# Substitutions in a minibinder against glycine cleavage system H protein

The target was a bacterial glycine cleavage system H protein.

Target sequence: MTNKVIKNLYYTKSDEWLKVEDDMGTVGITDYAQDQLGDIVYLEKIKKGKKLKQGEALTTIESVKAVSDVNTPVSGEVIEVNEKVMEDTSIINKEPYGEGWIAKINIDNKDELKKLMNNQEYSEYRKE

Starting binder sequence: MNNEEFFKEARERVKRIAKKYGIENPLQYLNRAAVRVYREYGDKYNEEELFELMKKEFIELYEESTGEKVNPDAMLEAMQEYFPLFMKFIKSR

All structures and binding changes described here were predicted by computation, not observed in experiments.

## 1. F89I

Binder F89, in helix 4, rested against target D39 and V64. With F89I in place, predicted binding fell below that of the starting design, which remained the reference.

The mutant could not be placed reliably on the target, so its contacts were unknown. Isoleucine branches close to the backbone, and that shape may have suited this helical position poorly.

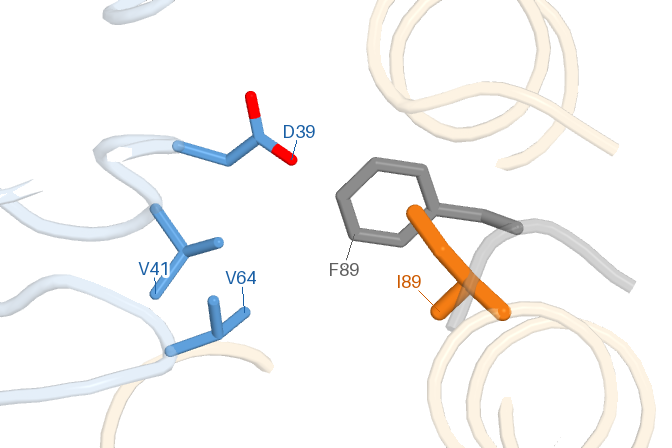
F89I beside target D39, V41 and V64, with the old side chain in gray, the new one in orange and target residues in blue. Only one of the repeated predictions is pictured each time, with dashes for its possible hydrogen bonds; a bond that most other predictions lack is treated as absent in the text.

## 2. N3Y+R32W

Binder N3, in helix 1, touched target D39 and S90 and hydrogen-bonded to N93. Binder R32, in helix 2, lay against target Y42 and E62, forming a hydrogen bond with the tyrosine and a salt bridge with the glutamate. The complex with N3Y+R32W was predicted to be looser than with the reference.

No trustworthy bound arrangement emerged. Both substitutions put bulky aromatic rings where polar side chains had made specific bonds, and either could have been responsible.

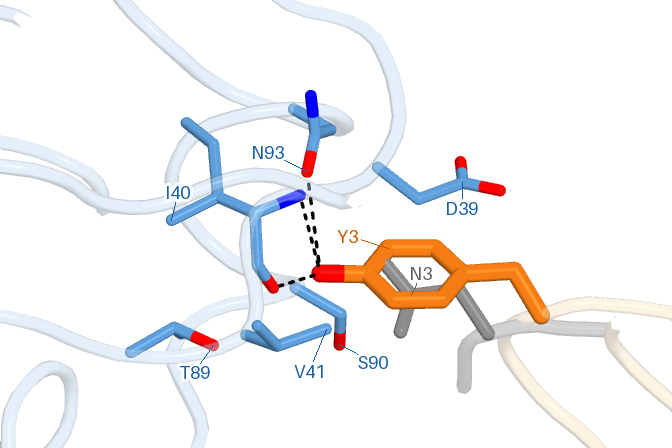
N3Y with target D39, I40, V41, T89, S90 and N93.

## 3. N31G

Binder N31, in helix 2, made a hydrogen bond to the backbone of target V41, a strand residue. The N31G change hurt predicted binding and was dropped.

The mutant's position on the target was uncertain. Glycine has no side chain to reach V41 and tends to destabilize helices, so the cost may have come from lost contact, a floppier helix 2, or both.

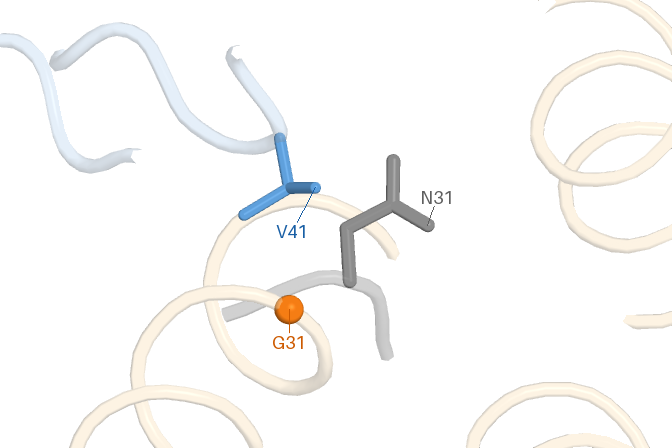
N31G next to target V41.

## 4. Q28R

Binder Q28, in helix 2, leaned on target Y42. Modelled binding of the target improved after Q28R, and this mutant became the reference.

R28 kept the packing against target Y42 and added hydrogen bonds to that residue and to the backbone of L43. Arginine's longer reach and hydrogen-bond-donating tip probably let it use polar groups on this strand that glutamine had left untouched.

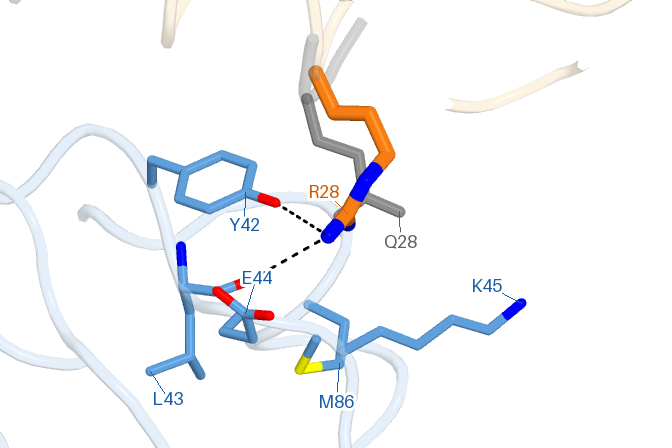
Q28R with target Y42, L43, E44, K45 and M86.

## 5. F7N+R39I

Binder F7, in helix 1, sat against target V41, D88 and S90. Binder R39, in helix 2, hydrogen-bonded to the backbone of target S63 and touched V64 and K65. Put simply, F7N+R39I was predicted to make the binder stick less tightly, and the reference was kept.

N7 only grazed target D88, T89 and S90, while I39 hardly reached S63 and V64. Binder R28 also lost its hydrogen bond to target Y42, and binder V35 its contact with target V64. Both new side chains may have been too short, and isoleucine could not replace arginine's hydrogen bond, but their separate effects were unknown.

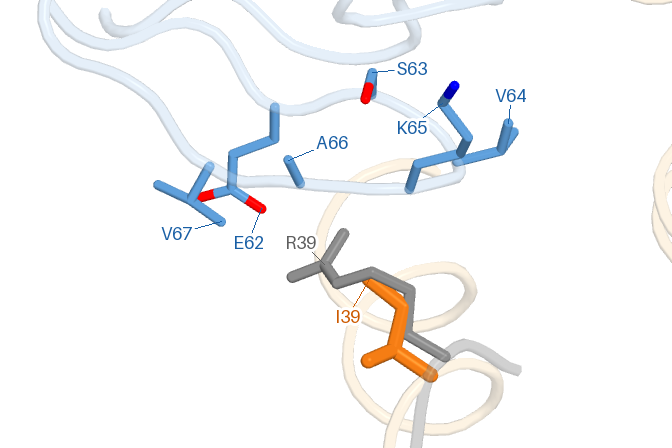
R39I beside the target stretch from E62 to V67.

## 6. R32H

In the reference, binder R32 packed against target Y42 and E62, hydrogen-bonded to Y42, and formed salt bridges with E44 and E62. Binding was computed for R32H, which helped by a large margin. The mutant became the reference, now carrying Q28R+R32H.

H32 still lay against target Y42 and made a hydrogen bond to E62. Binder V35 gained contact with target E62 and S63, and binder Y38 with target V64. The salt bridges at position 32 disappeared, as did the one from binder R36 to target E62, and binder R39 and F89 lost their packing on target K65 and V64, respectively. Compact histidine may have let helix 2 settle more snugly, with the better fit outweighing the lost charge pairs.

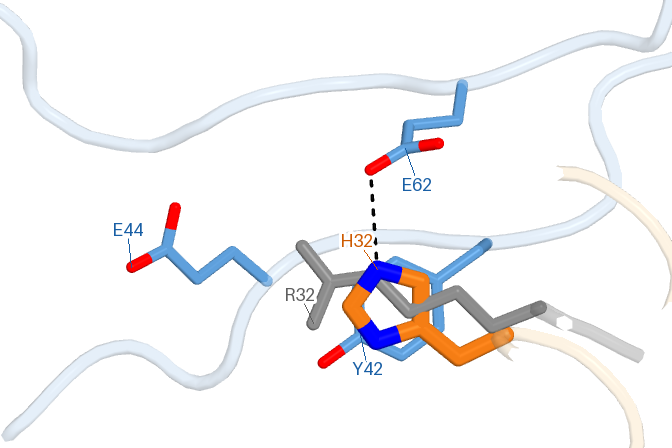
R32H with target Y42, E44 and E62.

## 7. I90V

Binder I90, in helix 4, touched V64 in a target loop. With I90V in place, predicted binding stayed about level, and the substitution was not kept.

Valine, one carbon smaller, only brushed target V64. That bit of packing apparently contributed little.

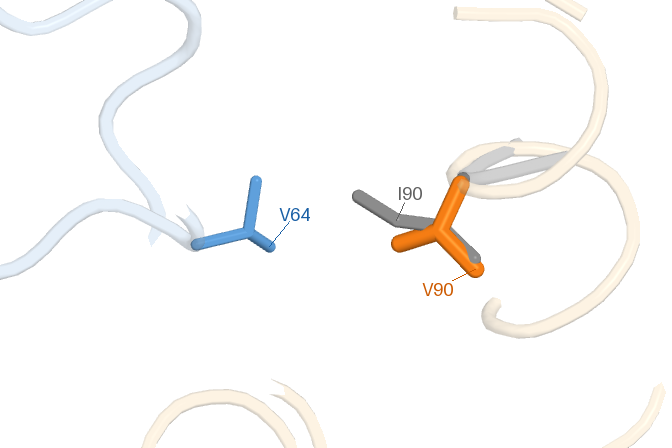
I90V next to target V64.

## 8. H32F+V35Q

Binder H32 rested on target Y42 and hydrogen-bonded to E62. One helical turn along, binder V35 nestled among target V41, E62, S63 and V64. The complex with H32F+V35Q was predicted to be far looser than with the reference.

There was no dependable placement from which to read contacts. Phenylalanine could not supply histidine's hydrogen bond, and glutamine brought a longer, polar side chain to a closely packed spot. Either or both may have unseated helix 2.

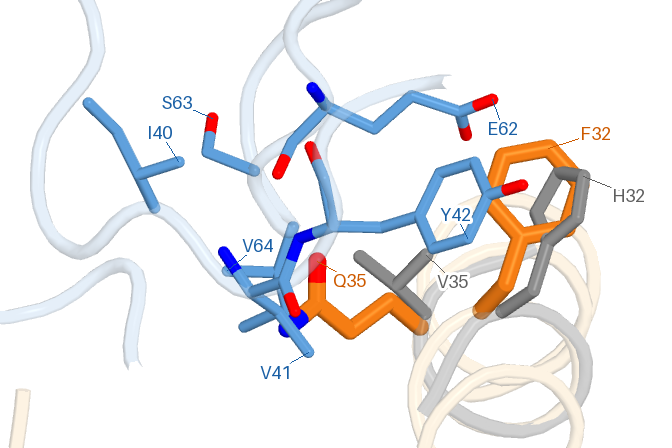
H32F+V35Q laid onto the reference's pose, with target I40, V41, Y42, E62, S63 and V64.

## 9. S65D+F89L

Binder S65, in helix 3, had no lasting contact with the target, while binder F89 now lay against target D39 and V41. The S65D+F89L change hurt predicted binding severely and was discarded.

D65 came just within reach of target K45, and L89 made only glancing contact with D39 and V41. Binder N3 traded its hydrogen bond to target D39 for one to the I40 backbone, and binder V35 lost its packing against target S63 and V64. These changes suggested that the binder had shifted, though this mutant alone could not show which substitution was the cause.

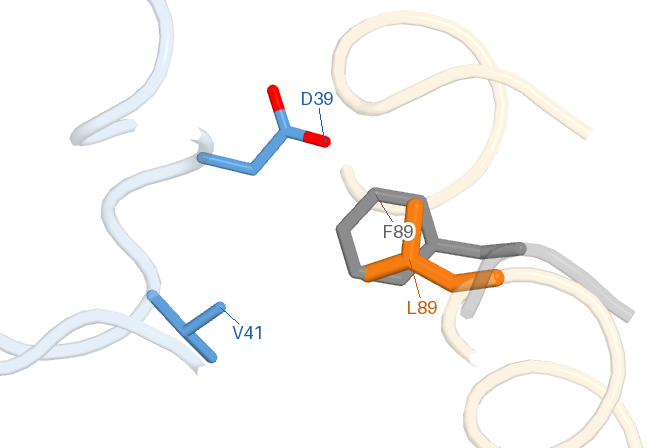
F89L with target D39 and V41.

## 10. F7Q+N25D

Binder F7 touched target V41, D88 and S90, whereas binder N25, in a loop, made no consistent contact. Predicted binding of the target improved after F7Q+N25D, and both substitutions joined Q28R+R32H in the reference.

Q7 hydrogen-bonded to the backbones of target I40 and T89 and to the T89 side chain, and it packed against D88. D25 stayed off the interface. Binder F86 gained contact with target V64, and binder N3 exchanged its hydrogen bonds to target D39 and N93 for one to the I40 backbone.

Glutamine's amide seemed well matched to this largely polar patch, reaching partners that the shorter asparagine of mutant 5 had not bonded with. However, neither substitution was tried alone, so the gain belonged to the pair.

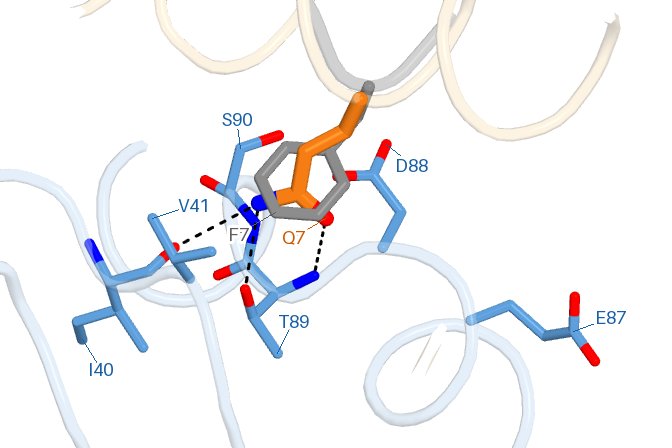
F7Q with target I40, V41, E87, D88, T89 and S90.

## 11. L27W+K55L

Neither binder L27, in helix 2, nor binder K55, in helix 3, was in regular contact with the target. In the prediction, L27W+K55L made the binder stick far less tightly, and the reference stood.

The new residues did not engage the target either. Elsewhere, binder E4 came close to the like-charged target D88, and binder Q7 and V35 lost packing on target D88 and S63, respectively. Binder R11 gained contact with target E87, and binder N31 switched from packing against target V41 to bonding with its backbone. The substitutions may have disturbed how the binder's own helices fitted together, altering the interface indirectly.

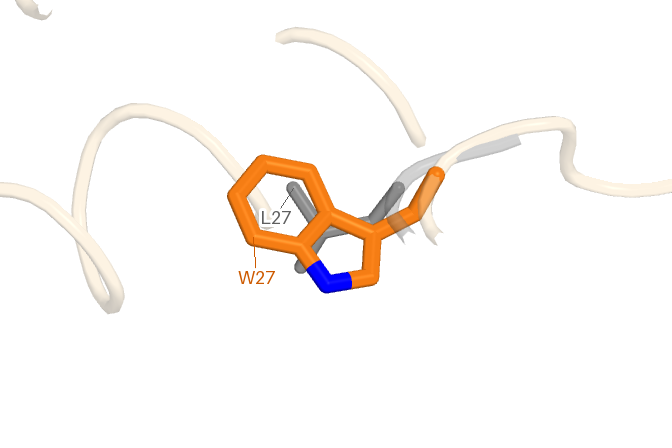
L27W, with no target residue near enough to be drawn.

## 12. I90V

Binder I90 still touched target V64 in the reference that now included F7Q+N25D. Binding was computed again for I90V, which neither helped nor hurt appreciably, so I90 stayed.

V90 once more made only faint contact with target V64, while binder R11 and R39 gained packing on target E87 and K65, respectively. The matching result in two backgrounds suggested that either side chain was adequate here.

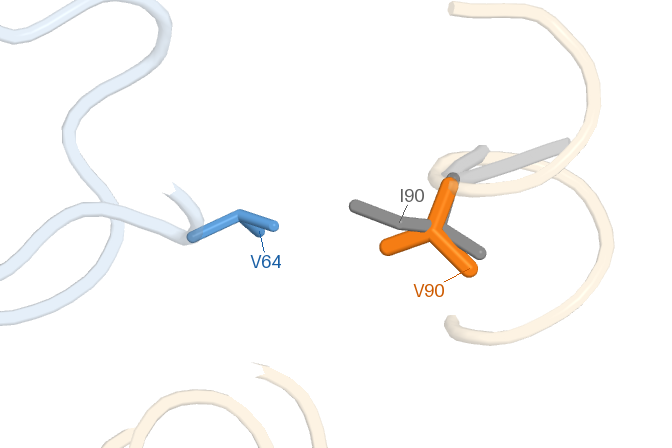
I90V beside target V64.

## 13. F89L

Binder F89 lay against target D39 and V41, and this time it was replaced on its own. With F89L in place, expected binding stayed roughly level, and the reference kept F89.

L89 only skimmed target D39 and V41. Binder N3 regained its hydrogen bond to target N93, and binder Q7 picked up contact with target S90. The aromatic ring thus appeared dispensable in this background. That cast suspicion on S65D, or on the combination, in mutant 9, although the reference had changed since. Leucine suits helices better than isoleucine does, which might explain the contrast with mutant 1, subject to the same caveat.

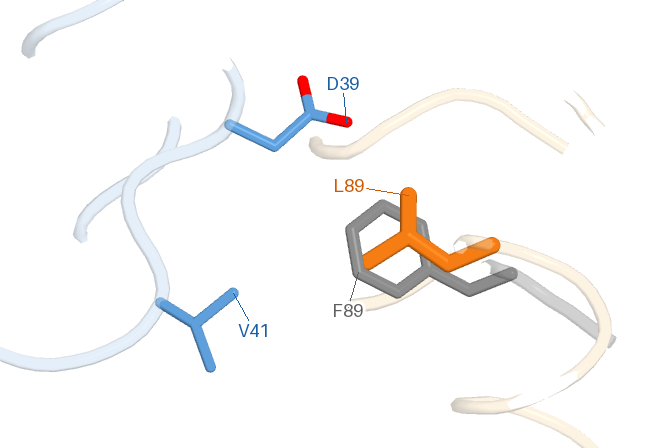
F89L next to target D39 and V41.

## 14. N3E

Binder N3 touched target D39 and S90 and hydrogen-bonded to the I40 backbone. The modelled complex with N3E was looser than with the reference, so N3 was retained.

E3 preserved those contacts but brought a negative charge close to target D39. Binder Q7 lost its bond to the target T89 backbone, and binder F86 its contact with target V64. Repulsion between the carboxylates was the likeliest explanation.

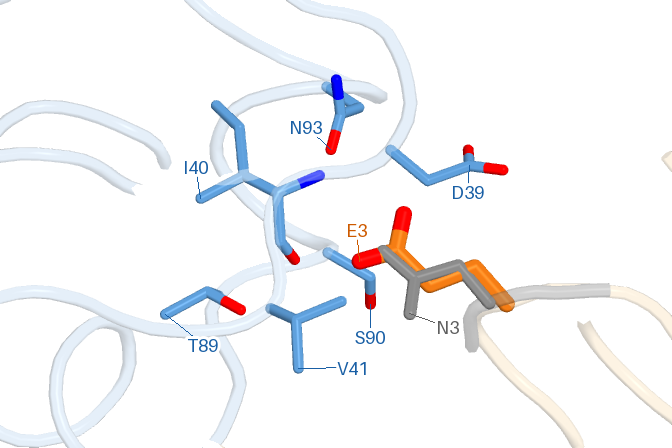
N3E with target D39, I40, V41, T89, S90 and N93.

## 15. Y29D

Binder Y29, in helix 2, had no persistent contact with the target. The Y29D change was about neutral for predicted binding and was not carried forward.

D29 also stayed clear of the target. The bond from binder Q7 to the target T89 backbone and the contact between binder F86 and target V64 were lost, just as in mutant 14. Their loss cost little here, which supported repulsion as the explanation for N3E.

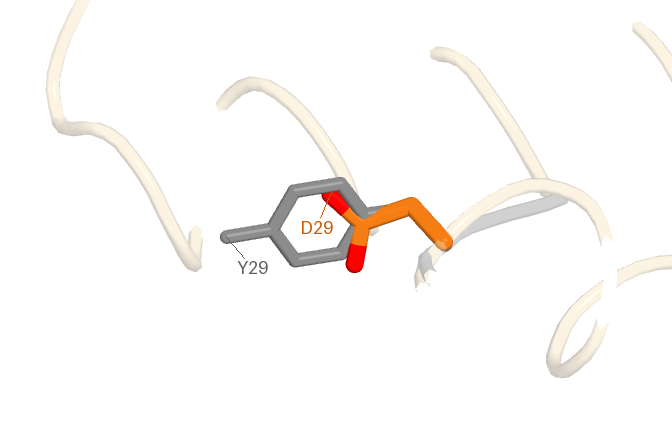
Y29D, with no target residue close enough to appear.

## 16. R36I

Binder R36, in helix 2, made only marginal contact with target E62. Predicted binding of the target remained comparable after R36I, and the reference was unchanged.

I36 likewise just grazed target E62. The salt bridge from this position had already gone with R32H, so there was probably little left to lose.

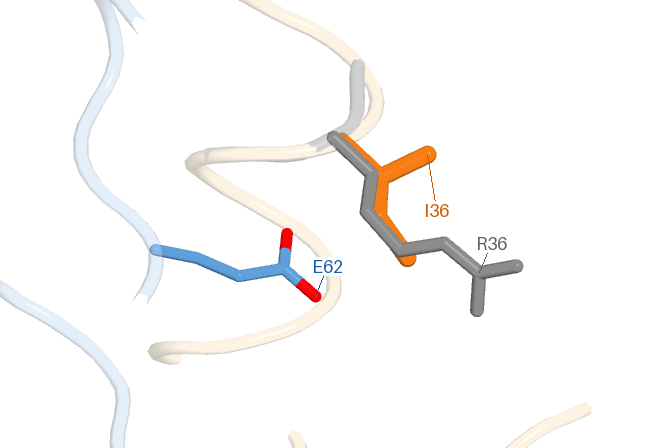
R36I next to target E62.

## The final design and what the target favored

The best design was mutant 10, carrying F7Q+N25D+Q28R+R32H. It was predicted to bind far better than the starting design, and its interface was modelled with confidence.

Final binder sequence: MNNEEFQKEARERVKRIAKKYGIEDPLRYLNHAAVRVYREYGDKYNEEELFELMKKEFIELYEESTGEKVNPDAMLEAMQEYFPLFMKFIKSR

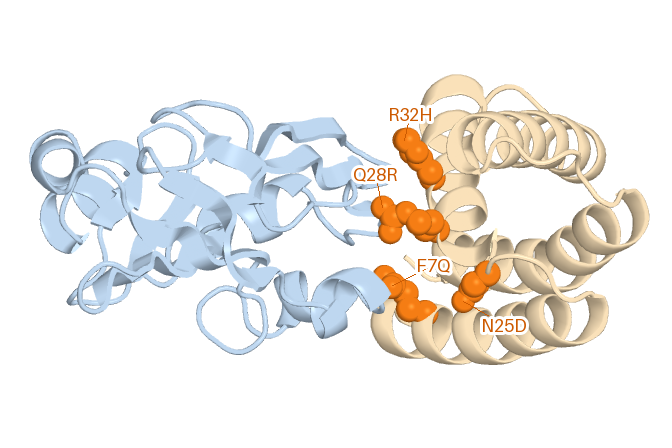
The whole final complex, with the target in pale blue, the binder in pale orange and the side chains that differ from the start as orange spheres.

Binder helix 2 carried the center of the interface, against target V41 to K45 and E62 to A66. The predictions favored a long hydrogen-bond donor at binder position 28, where arginine reached the target L43 backbone. At position 32 they favored histidine, a compact polar ring that packed against target Y42 and bonded to E62. They also favored keeping binder N31 against target V41, the small hydrophobic V35 in its close-fitting site, and the long, positive R39 by target E62 and the S63 backbone. The evidence for V35 and R39 came only from double mutants.

In helix 1, the predictions favored neutral amides at binder positions 3 and 7, both bonding to the target backbone, although Q7 was only tried together with D25. Binder E4 and R93 formed salt bridges with target K94 and D39, respectively, but were never varied. Helix 4 supplied hydrophobic packing and, in the final background, tolerated leucine at 89 or valine at 90. Binder positions 29 and 36 also accepted the substitutions tried.

The predictions disfavored a negative charge at binder position 3, glycine at 31 and, in the starting background, isoleucine at 89. Less conclusively, they disfavored the pairs that put a larger aromatic ring at 32, glutamine at 35, shorter side chains at 7 and 39, or aspartate at 65. They also weighed heavily against L27W+K55L, so lying outside the interface did not make positions safe to change.